Researcher: The surface to be covered is a face of a small helical carrier domain. It has a greasy centre, several serines around it, and many acidic side chains at its edges. The target is a carrier domain-containing protein from Alphaproteobacteria, and the binder is an 87-residue minibinder. Here are the two chains.

Target sequence: MTNEDIMTLIAQETGIAPEKLHPEATLTTLDISSIDLVSVLFEIEDRYGVEIQPEDIPPDSTLQQLIDRIAASAKA
Starting binder sequence: PSFEEIRREMIRSAREFRRVLQRARGNPGLYRRLMEDQRSQFRRNFRILLEAGASPEEVEELREELYEFLREELGFSEEEAFFVVFQ

Here is the predicted structure of the unmutated complex.
């Protein structure tokens, strides 16, 4: 699972255009809702077997921090 | 966005909400967060419709339609559907 794969899935689940998904922007700034976040995390679990708790992802996290968390969990 | 585009988006969002909420069963904290988030999304969309020129009557008809959709098609309880649509 690459960072590009994760970004593509985030774009699909949130409906946000990929060119708007700036890595330094926070989830709040990107208007990523709790439902969107949970949908992304459940899809990651379904596709890659990685379980990440939504409460571990603060809304002031940046998109890059979210991607890094997902990628790190996949290696564990 | 047009009234119909927002209505279709709200219906799609409600279906995704139901799917996600089913998997959150057994986690009361997550359940509450998801319920509150869906209510907030609906409130925002109703506000957008009014700001775009929809009459209060048109928005009220949409509220009643969404309530029935949540109740009858998506299987939410009266309390859940009322919370999301009217509170």
């Amino acid at each position: 699972m690459t960072n590009e794969d994760i970004m593509t899935l985030i774009a699909q689940e949130t409906g946000i255009a990929p060119e708007k998904l700036h890595p330094e922007a926070t989830l709040t700034t990107l208007d990523i809702s709790s439902i969107d976040l949970v949908s992304v995390l459940f899809e990651i679990e379904d596709r890659y077997g990685v379980e990440i708790q939504p409460e571990d992802i603060p809304p002031d996290s940046t998109l890059q921090q979210l991607i890094d968390r997902i990628a790190a969990s996949a290696k564990a | 966005p047009s009234f119909e585009e927002i209505r279709r988006e709200m219906i799609r969002s409600a279906r995704e909400f139901r799917r996600v909420l089913q998997r959150a069963r057994g986690n009361p904290g997550l359940y509450r967060r998801l319920m509150e988030d869906q209510r907030s999304q609906f409130r925002r969309n109703f506000r957008i419709l009014l700001e775009a020129g929809a009459s209060p009557e048109e928005v009220e008809e949409l509220r009643e339609e969404l309530y029935e959709f949540l109740r009858e098609e998506l299987g939410f309880s009266e309390e859940e559907a009322f919370f999301v649509v009217f509170q």

Which residues meet in the starting model?

Modeller: On the target, Ile35, Val38 and Phe42 form the greasy centre, with Ser33, Ser34 and Ser39 close by and Glu13, Asp36, Glu45 and Asp46 supplying negative charge. The binder covers them with its helices 1 and 2. Nothing here has been measured in a laboratory: the structures are computed, and each effect is called from how a structure prediction model scores the interface.

Researcher: The first step combines three mutations: glutamine in place of Glu16, tyrosine in place of Arg23, and phenylalanine in place of Leu34. On helix 1, the binder's Glu16 hydrogen-bonds to the target's Ser39 but sits near Glu13, a like charge. Arg23, further along that helix, lies against Phe42 and forms salt bridges with Glu45 and Asp46. Leu34, on helix 2, rests on Ile35. What happens?

Modeller: Together they are predicted to impair binding, so the starting design remains the working design. The model does not settle on a placement for the variant, so no new contacts can be read. Losing Arg23's positive charge beside two acids may contribute, but the three mutations are not separated.

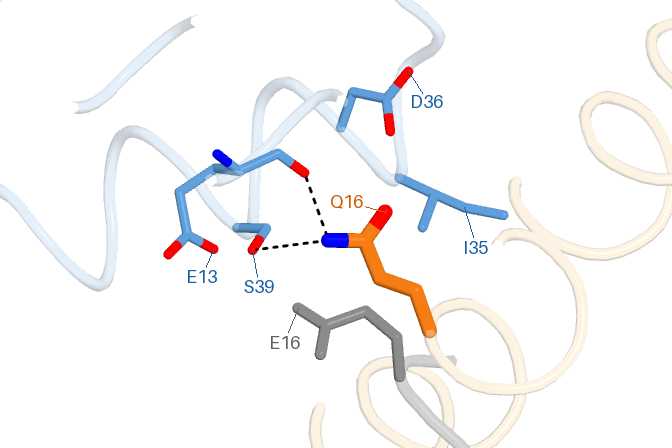
Close-up of glutamine in place of Glu16, with the old side chain in gray, the new one in orange and the target's Glu13, Ile35, Asp36 and Ser39 in blue. Dashes in these pictures mark polar contacts in a single prediction; the text counts only contacts that most of the models share.

Researcher: Now position 16 alone: asparagine in place of Glu16, the residue that bonds to Ser39 while crowding Glu13 with like charge.

Modeller: This mutation is predicted to improve binding, and the working design now carries Asn16. The new side chain hydrogen-bonds to the backbone of Glu13 and to Asp36, while the binder's Arg12 comes to rest against Thr14. A likely reason is that a neutral polar group suits this acidic spot better than another negative charge.

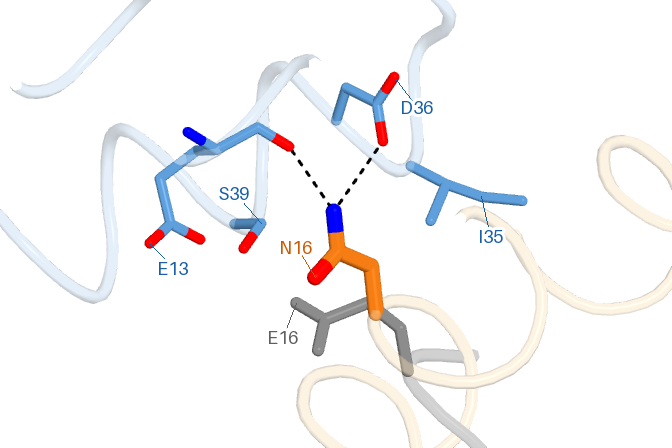
Close-up of asparagine in place of Glu16, with the target's Glu13, Ile35, Asp36 and Ser39.

Researcher: What if the same position takes a large aromatic, tyrosine in place of Asn16? That gives up the asparagine's hydrogen bonds to Asp36 and the Glu13 backbone.

Modeller: Binding is predicted to be severely impaired, and Asn16 stays. The model finds no reliable placement, so the contacts cannot explain the drop. Tyrosine's much greater bulk is a plausible cause.

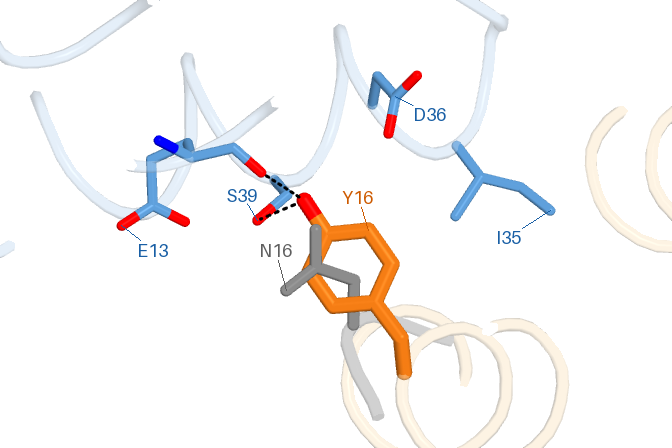
Close-up of tyrosine in place of Asn16, with the target's Glu13, Ile35, Asp36 and Ser39.

Researcher: The next step again changes three helix 1 residues: alanine in place of Arg12, glutamine in place of Asn16, and histidine in place of Phe17. Arg12 hydrogen-bonds to the backbone of Glu13 and Thr14, lies against Thr14 and forms a salt bridge with Asp36. Asn16 has the bonds just described, and Phe17 rests on Ile35.

Modeller: The combination is predicted to impair binding badly, and the working design is unchanged. Again there is no dependable pose to read. Alanine cannot replace arginine's charge next to Asp36, which probably hurts, though the shares of the other two mutations remain unknown.

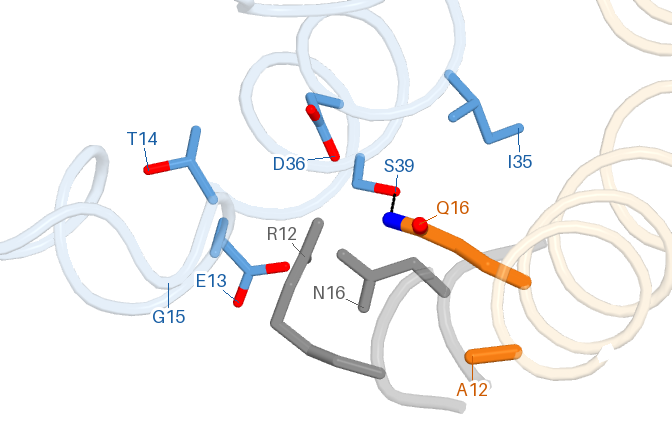
Close-up of glutamine in place of Asn16 and alanine in place of Arg12, with the target's Glu13, Thr14, Gly15, Ile35, Asp36 and Ser39.

Researcher: Consider lysine in place of Arg19, also on helix 1. The arginine forms salt bridges with Glu13 and Glu43 and hydrogen-bonds to Ser39. The positive charge is kept, but the side chain changes.

Modeller: Lysine here is predicted to improve binding, so Lys19 joins Asn16 in the working design. It keeps the salt bridge with Glu13 and the hydrogen bond to Ser39 but loses the one with Glu43. With fewer contacts listed than before, the contacts do not explain the gain.

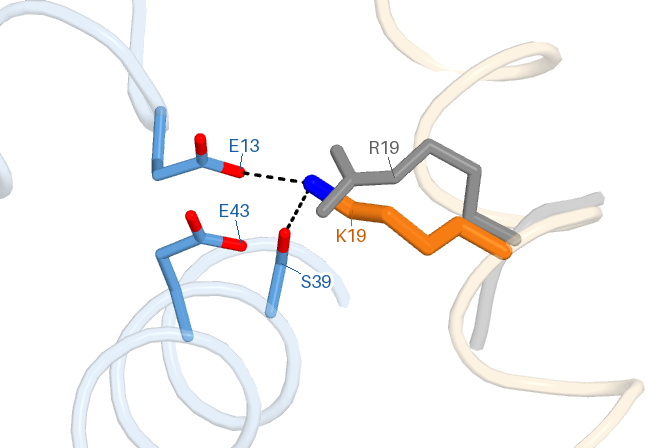
Close-up of lysine in place of Arg19, with the target's Glu13, Ser39 and Glu43.

Researcher: On helix 2, Arg44 forms a salt bridge with the target's Asp31. How does methionine in place of Arg44 fare?

Modeller: It is predicted to leave binding about where it was, and the working design keeps its arginine. Met44 makes no lasting contact with the target. The salt bridge to Asp31 seems to matter little to the prediction, perhaps because it lies at the margin.

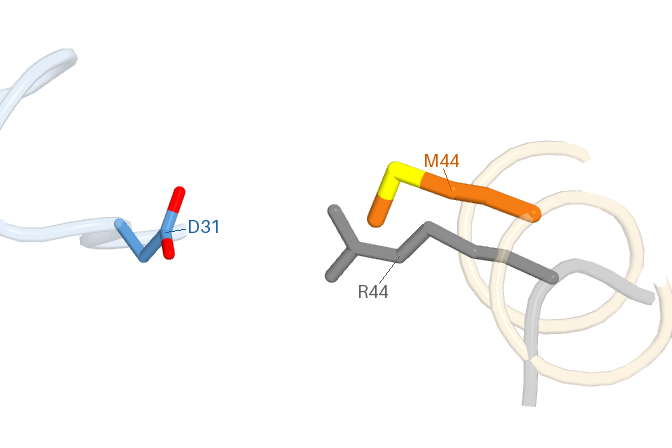
Close-up of methionine in place of Arg44, with the target's Asp31.

Researcher: Three helix 2 mutations come next: leucine in place of Asp37, aspartate in place of Gln41, and asparagine in place of Arg44. Asp37 hydrogen-bonds to Ser34, Gln41 only just reaches Ser33, and Arg44 pairs with Asp31.

Modeller: As a set they are predicted to impair binding, and none is adopted. Yet new contacts do form: Leu37 lies against Ser34 and Ile35, and Asp41 hydrogen-bonds to Ser34 and to the backbone of Ser34 and Ile35. Elsewhere, Arg12 loses its bond to the Glu13 backbone and Leu34 comes away from Ile35. Those losses may outweigh the gains, but the set does not show which mutation is responsible.

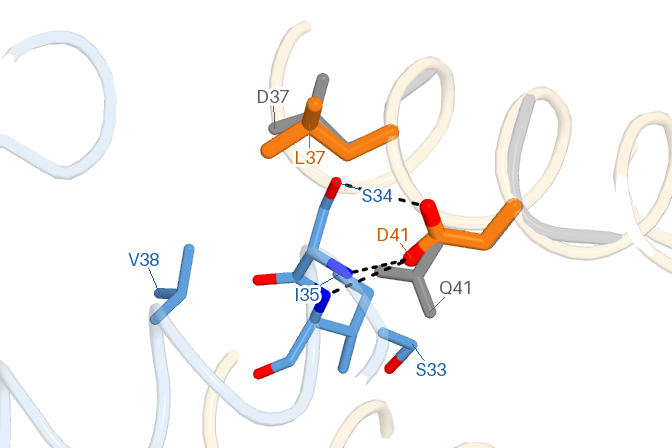
Close-up of aspartate in place of Gln41 and leucine in place of Asp37, with the old binder laid onto the new pose and the target's Ser33, Ser34, Ile35 and Val38.

Researcher: Take position 37 by itself, then: phenylalanine in place of Asp37, exchanging the hydrogen bond to Ser34 for a large greasy ring.

Modeller: That mutation is predicted to impair binding, so Asp37 stays. Phe37 does reach Ile35 and Val38, but the binder settles in a different pose. The likely trouble is that a bulky ring replaces a small polar group beside a serine.

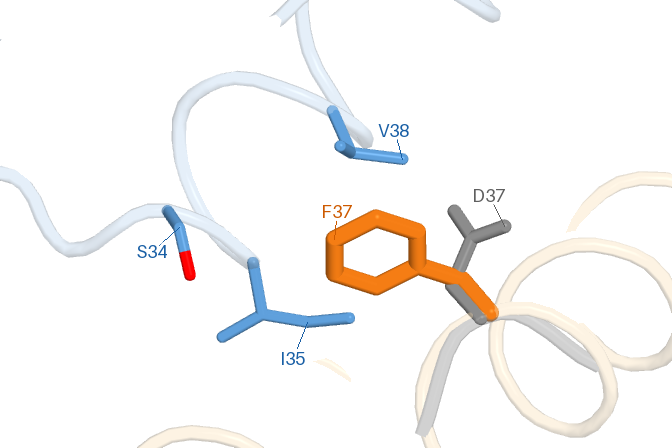
Close-up of phenylalanine in place of Asp37, with the old binder laid onto the new pose and the target's Ser34, Ile35 and Val38.

Researcher: And asparagine in place of Arg44, tried alone? It is polar, unlike methionine, but it also removes the charge that pairs with Asp31.

Modeller: No real change in binding is predicted, and the arginine is kept. Asn44 has no steady partner on the target. Since neither a greasy nor a polar replacement shifts the prediction, this position looks tolerant.

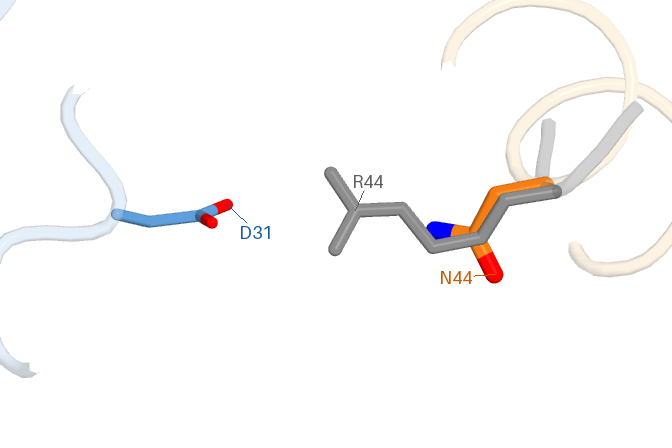
Close-up of asparagine in place of Arg44, with the target's Asp31.

Researcher: The next step spreads over all three helices: histidine in place of Ser13, aspartate in place of Ser40, and alanine in place of Glu61. Ser13 makes only slight contact with Ile35, while Ser40 and Glu61 have no steady contact with the target.

Modeller: Together they are predicted to improve binding, and all three enter the working design. His13 hydrogen-bonds to Ser33 and lies against Ser33 and Ile35. Asp40 and Ala61 still touch nothing steadily. Arg12 now also rests on Gly15 and Asn16 bonds to Ser39, while Arg44 loses its salt bridge with Asp31. Histidine's polar ring plausibly helps by serving both the serine and the isoleucine, though the other two mutations were not tested apart from it.

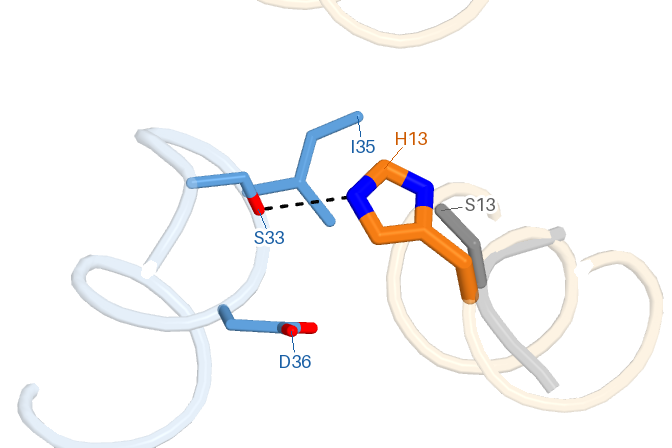
Close-up of histidine in place of Ser13, with the target's Ser33, Ile35 and Asp36.

Researcher: Would a larger aromatic do more at that spot? The mutation is tryptophan in place of His13, the residue now touching Ser33 and Ile35.

Modeller: A large loss of binding is predicted, and His13 remains. No trustworthy pose emerges, so the new contacts are unknown. Tryptophan's extra size may be more than this site accepts.

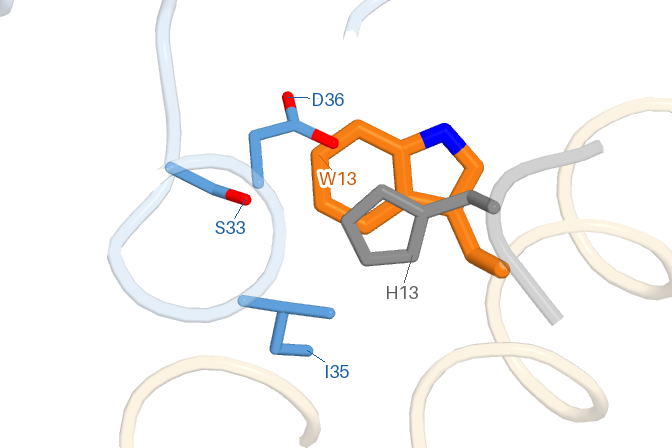
Close-up of tryptophan in place of His13, with the target's Ser33, Ile35 and Asp36.

Researcher: Now three mutations around the greasy centre: lysine in place of Val20, tyrosine in place of Leu34, and leucine in place of Asp37. Val20, on helix 1, nestles among Ile35, Val38, Ser39 and Phe42. Leu34 covers Ile35, and Asp37 hydrogen-bonds to the backbone of Ser34 while lying against Ser34 and Ile35.

Modeller: The trio is predicted to impair binding strongly, and the working design stands. The binder shifts to another pose in which Lys20 touches only Phe42, Tyr34 meets Val38 and Phe42, and Leu37 meets Ser39 and Phe42. All three let go of Ile35. A charged lysine in a greasy pocket is a likely part of the problem, but not a proven one.

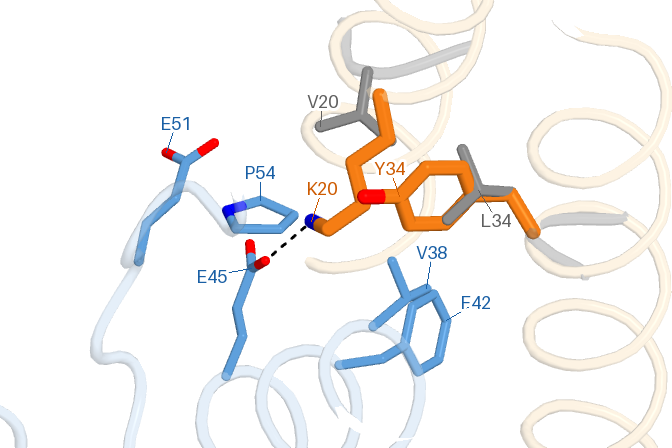
Close-up of lysine in place of Val20 and tyrosine in place of Leu34, with the old binder laid onto the new pose and the target's Val38, Phe42, Glu45, Glu51 and Pro54.

Researcher: What about phenylalanine in place of Arg23, alone? The arginine lies against Phe42 and pairs with Glu45 and Asp46.

Modeller: It is predicted to impair binding, so Arg23 is retained. Phe23 still rests on Phe42, but both salt bridges are gone, and Leu34 loses its hold on Ile35. The ring can replace the greasy contact but not the positive charge, which probably accounts for much of the loss.

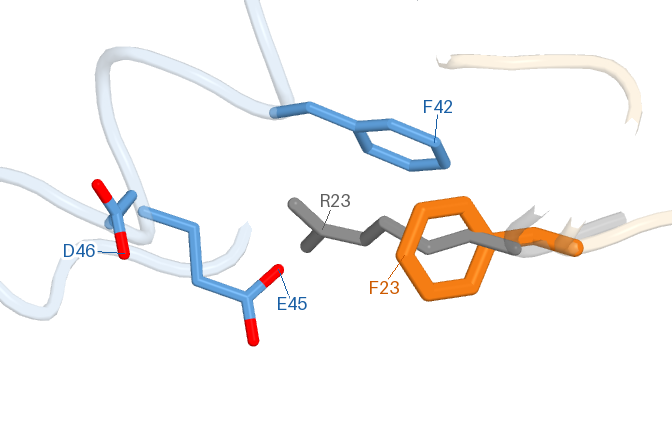
Close-up of phenylalanine in place of Arg23, with the target's Phe42, Glu45 and Asp46.

Researcher: The following step makes three conservative mutations: leucine in place of Phe17, arginine in place of Lys19, and methionine in place of Leu34. Phe17 and Leu34 both cover Ile35, and Lys19 pairs with Glu13 and bonds to Ser39.

Modeller: Even so, binding is predicted to be heavily impaired, and none is kept. Leu17 still meets Ile35, and Met34 touches Ser34, Ile35 and Val38. Arg19 keeps Glu13 but loses Ser39, and His13 no longer lies against Ser33. These modest shifts do not explain so large a drop, nor show which mutation causes it.

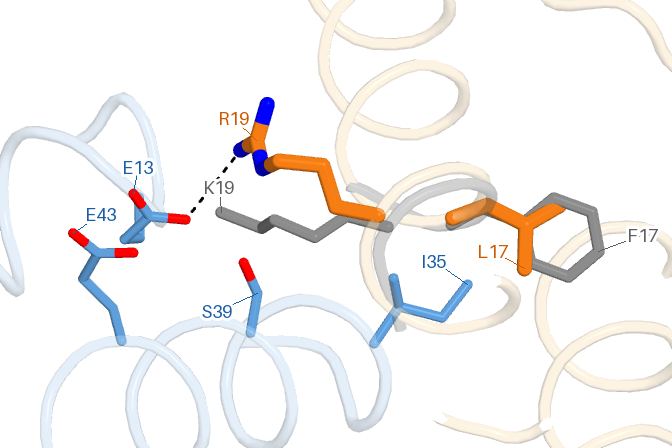
Close-up of arginine in place of Lys19 and leucine in place of Phe17, with the target's Glu13, Ile35, Ser39 and Glu43.

Researcher: Another trio keeps the charge at two of its three positions: lysine in place of Arg12, lysine in place of Val20, and glutamate in place of Asp37. Arg12 reaches the Glu13 and Thr14 backbone, Thr14, Gly15 and Asp36. Val20 and Asp37 have the contacts already described.

Modeller: This set, too, is predicted to impair binding severely, leaving the working design as it was. The pose is too uncertain to read. Lysine's charge among Ile35, Val38 and Phe42 is again a reasonable suspect, without being isolated.

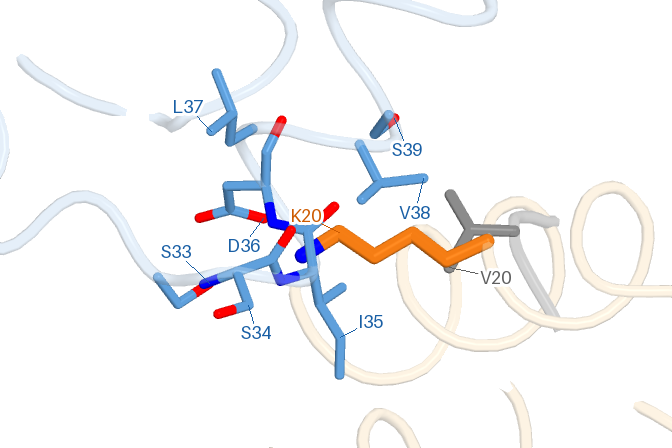
Close-up of lysine in place of Val20, with the variant laid onto the earlier design's pose and the target's Ser33, Ser34, Ile35, Asp36, Leu37, Val38 and Ser39.

Researcher: Next come serine in place of His13, arginine in place of Asp37, and aspartate in place of Glu72. His13 touches Ser33 and Ile35, Asp37 touches Ser34 and Ile35, and Glu72, on helix 3, has no steady contact.

Modeller: The result is a large predicted impairment of binding, and the working design does not change. Ser13 loses the histidine's contacts, Arg37 holds Ser34 but not Ile35, and Asp72 remains without a partner. Less cover over Ile35 may be the reason, though the mutations came together.

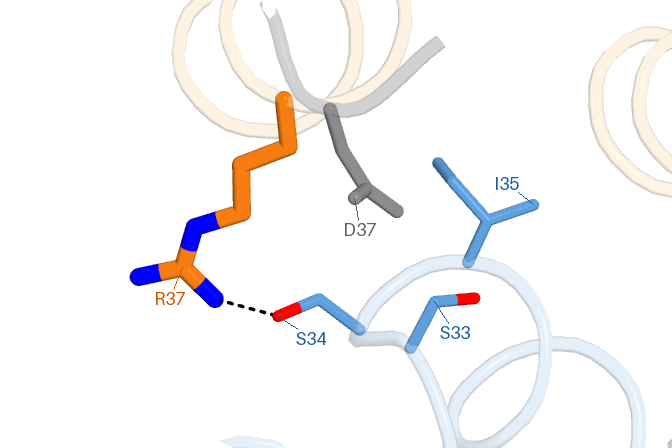
Close-up of arginine in place of Asp37, with the target's Ser33, Ser34 and Ile35.

Researcher: Away from the interface, Phe76 sits in a loop and has no steady contact with the target. What does isoleucine in place of Phe76 do?

Modeller: It is predicted to improve binding, and Ile76 enters the working design. The new residue does not touch the target either. Leu34 now also reaches Ser34 and Val38, while Arg12 leaves Gly15. Any effect must be indirect, and the contacts do not reveal how it arises.

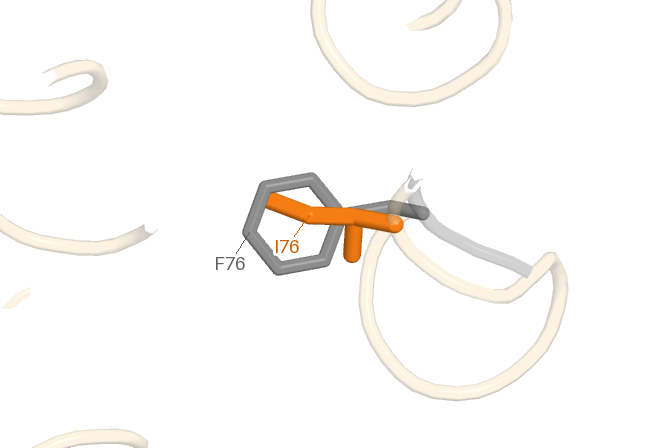
Close-up of isoleucine in place of Phe76, with no target residue close enough to be drawn.

Researcher: Then leucine in place of Phe17, by itself. The phenylalanine rests on Ile35, and leucine is also greasy but has no ring.

Modeller: Binding is predicted to suffer greatly, so Phe17 stays. Leu17 still touches Ile35, but Arg12 loses its bond to the Glu13 backbone and His13 its bond to Ser33, while Asp37 gains one to Ser34. The smaller, ringless side chain probably fills the site less well.

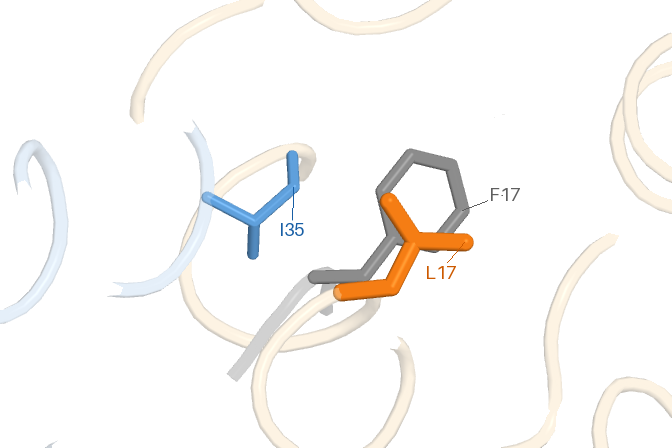
Close-up of leucine in place of Phe17, with the target's Ile35.

Researcher: Which design is the best overall, and how does it compare with the start?

Modeller: It is the working design with His13, Asn16, Lys19, Asp40, Ala61 and Ile76, and it is predicted to bind far better than the start.

Final binder sequence: PSFEEIRREMIRHARNFRKVLQRARGNPGLYRRLMEDQRDQFRRNFRILLEAGASPEEVEALREELYEFLREELGISEEEAFFVVFQ

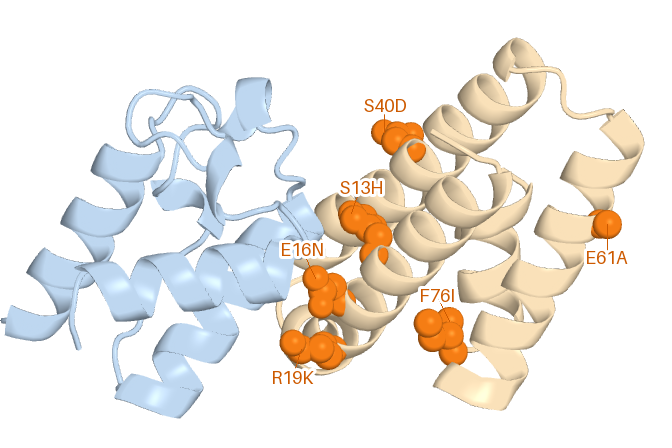
The whole final complex, with the target in pale blue, the binder in pale orange and the side chains that differ from the start as orange spheres.

Researcher: So what does this target want from a binder?

Modeller: The predictions favor a greasy core on the binder facing Ile35, Val38 and Phe42, with Phe17, Val20 and Leu34 supplying it. Phe17 has the clearest support, since leucine alone costs a great deal. Lysine at 20 and the replacements at 34 appear only in losing combinations, so keeping Val20 and Leu34 is sensible but less certain.

Around that core, positive charge should meet the target's acids. Arg23 is best kept for Glu45 and Asp46. Arg12 suits Asp36, though it was changed only alongside other residues. At 19, lysine is favored over arginine for reasons the contacts leave open.

Small or medium polar groups suit the remaining positions: asparagine at 16, beside Glu13 and Asp36, and aspartate at 37, beside Ser34. Histidine at 13 fits Ser33 and Ile35, although it arrived with two other mutations. What to avoid is a bulky aromatic at 13, 16 or 37, negative charge at 16, and the loss of positive charge at 23. Position 44 appears free to vary, and Ile76 is a reminder that a residue outside the interface can still shift the prediction.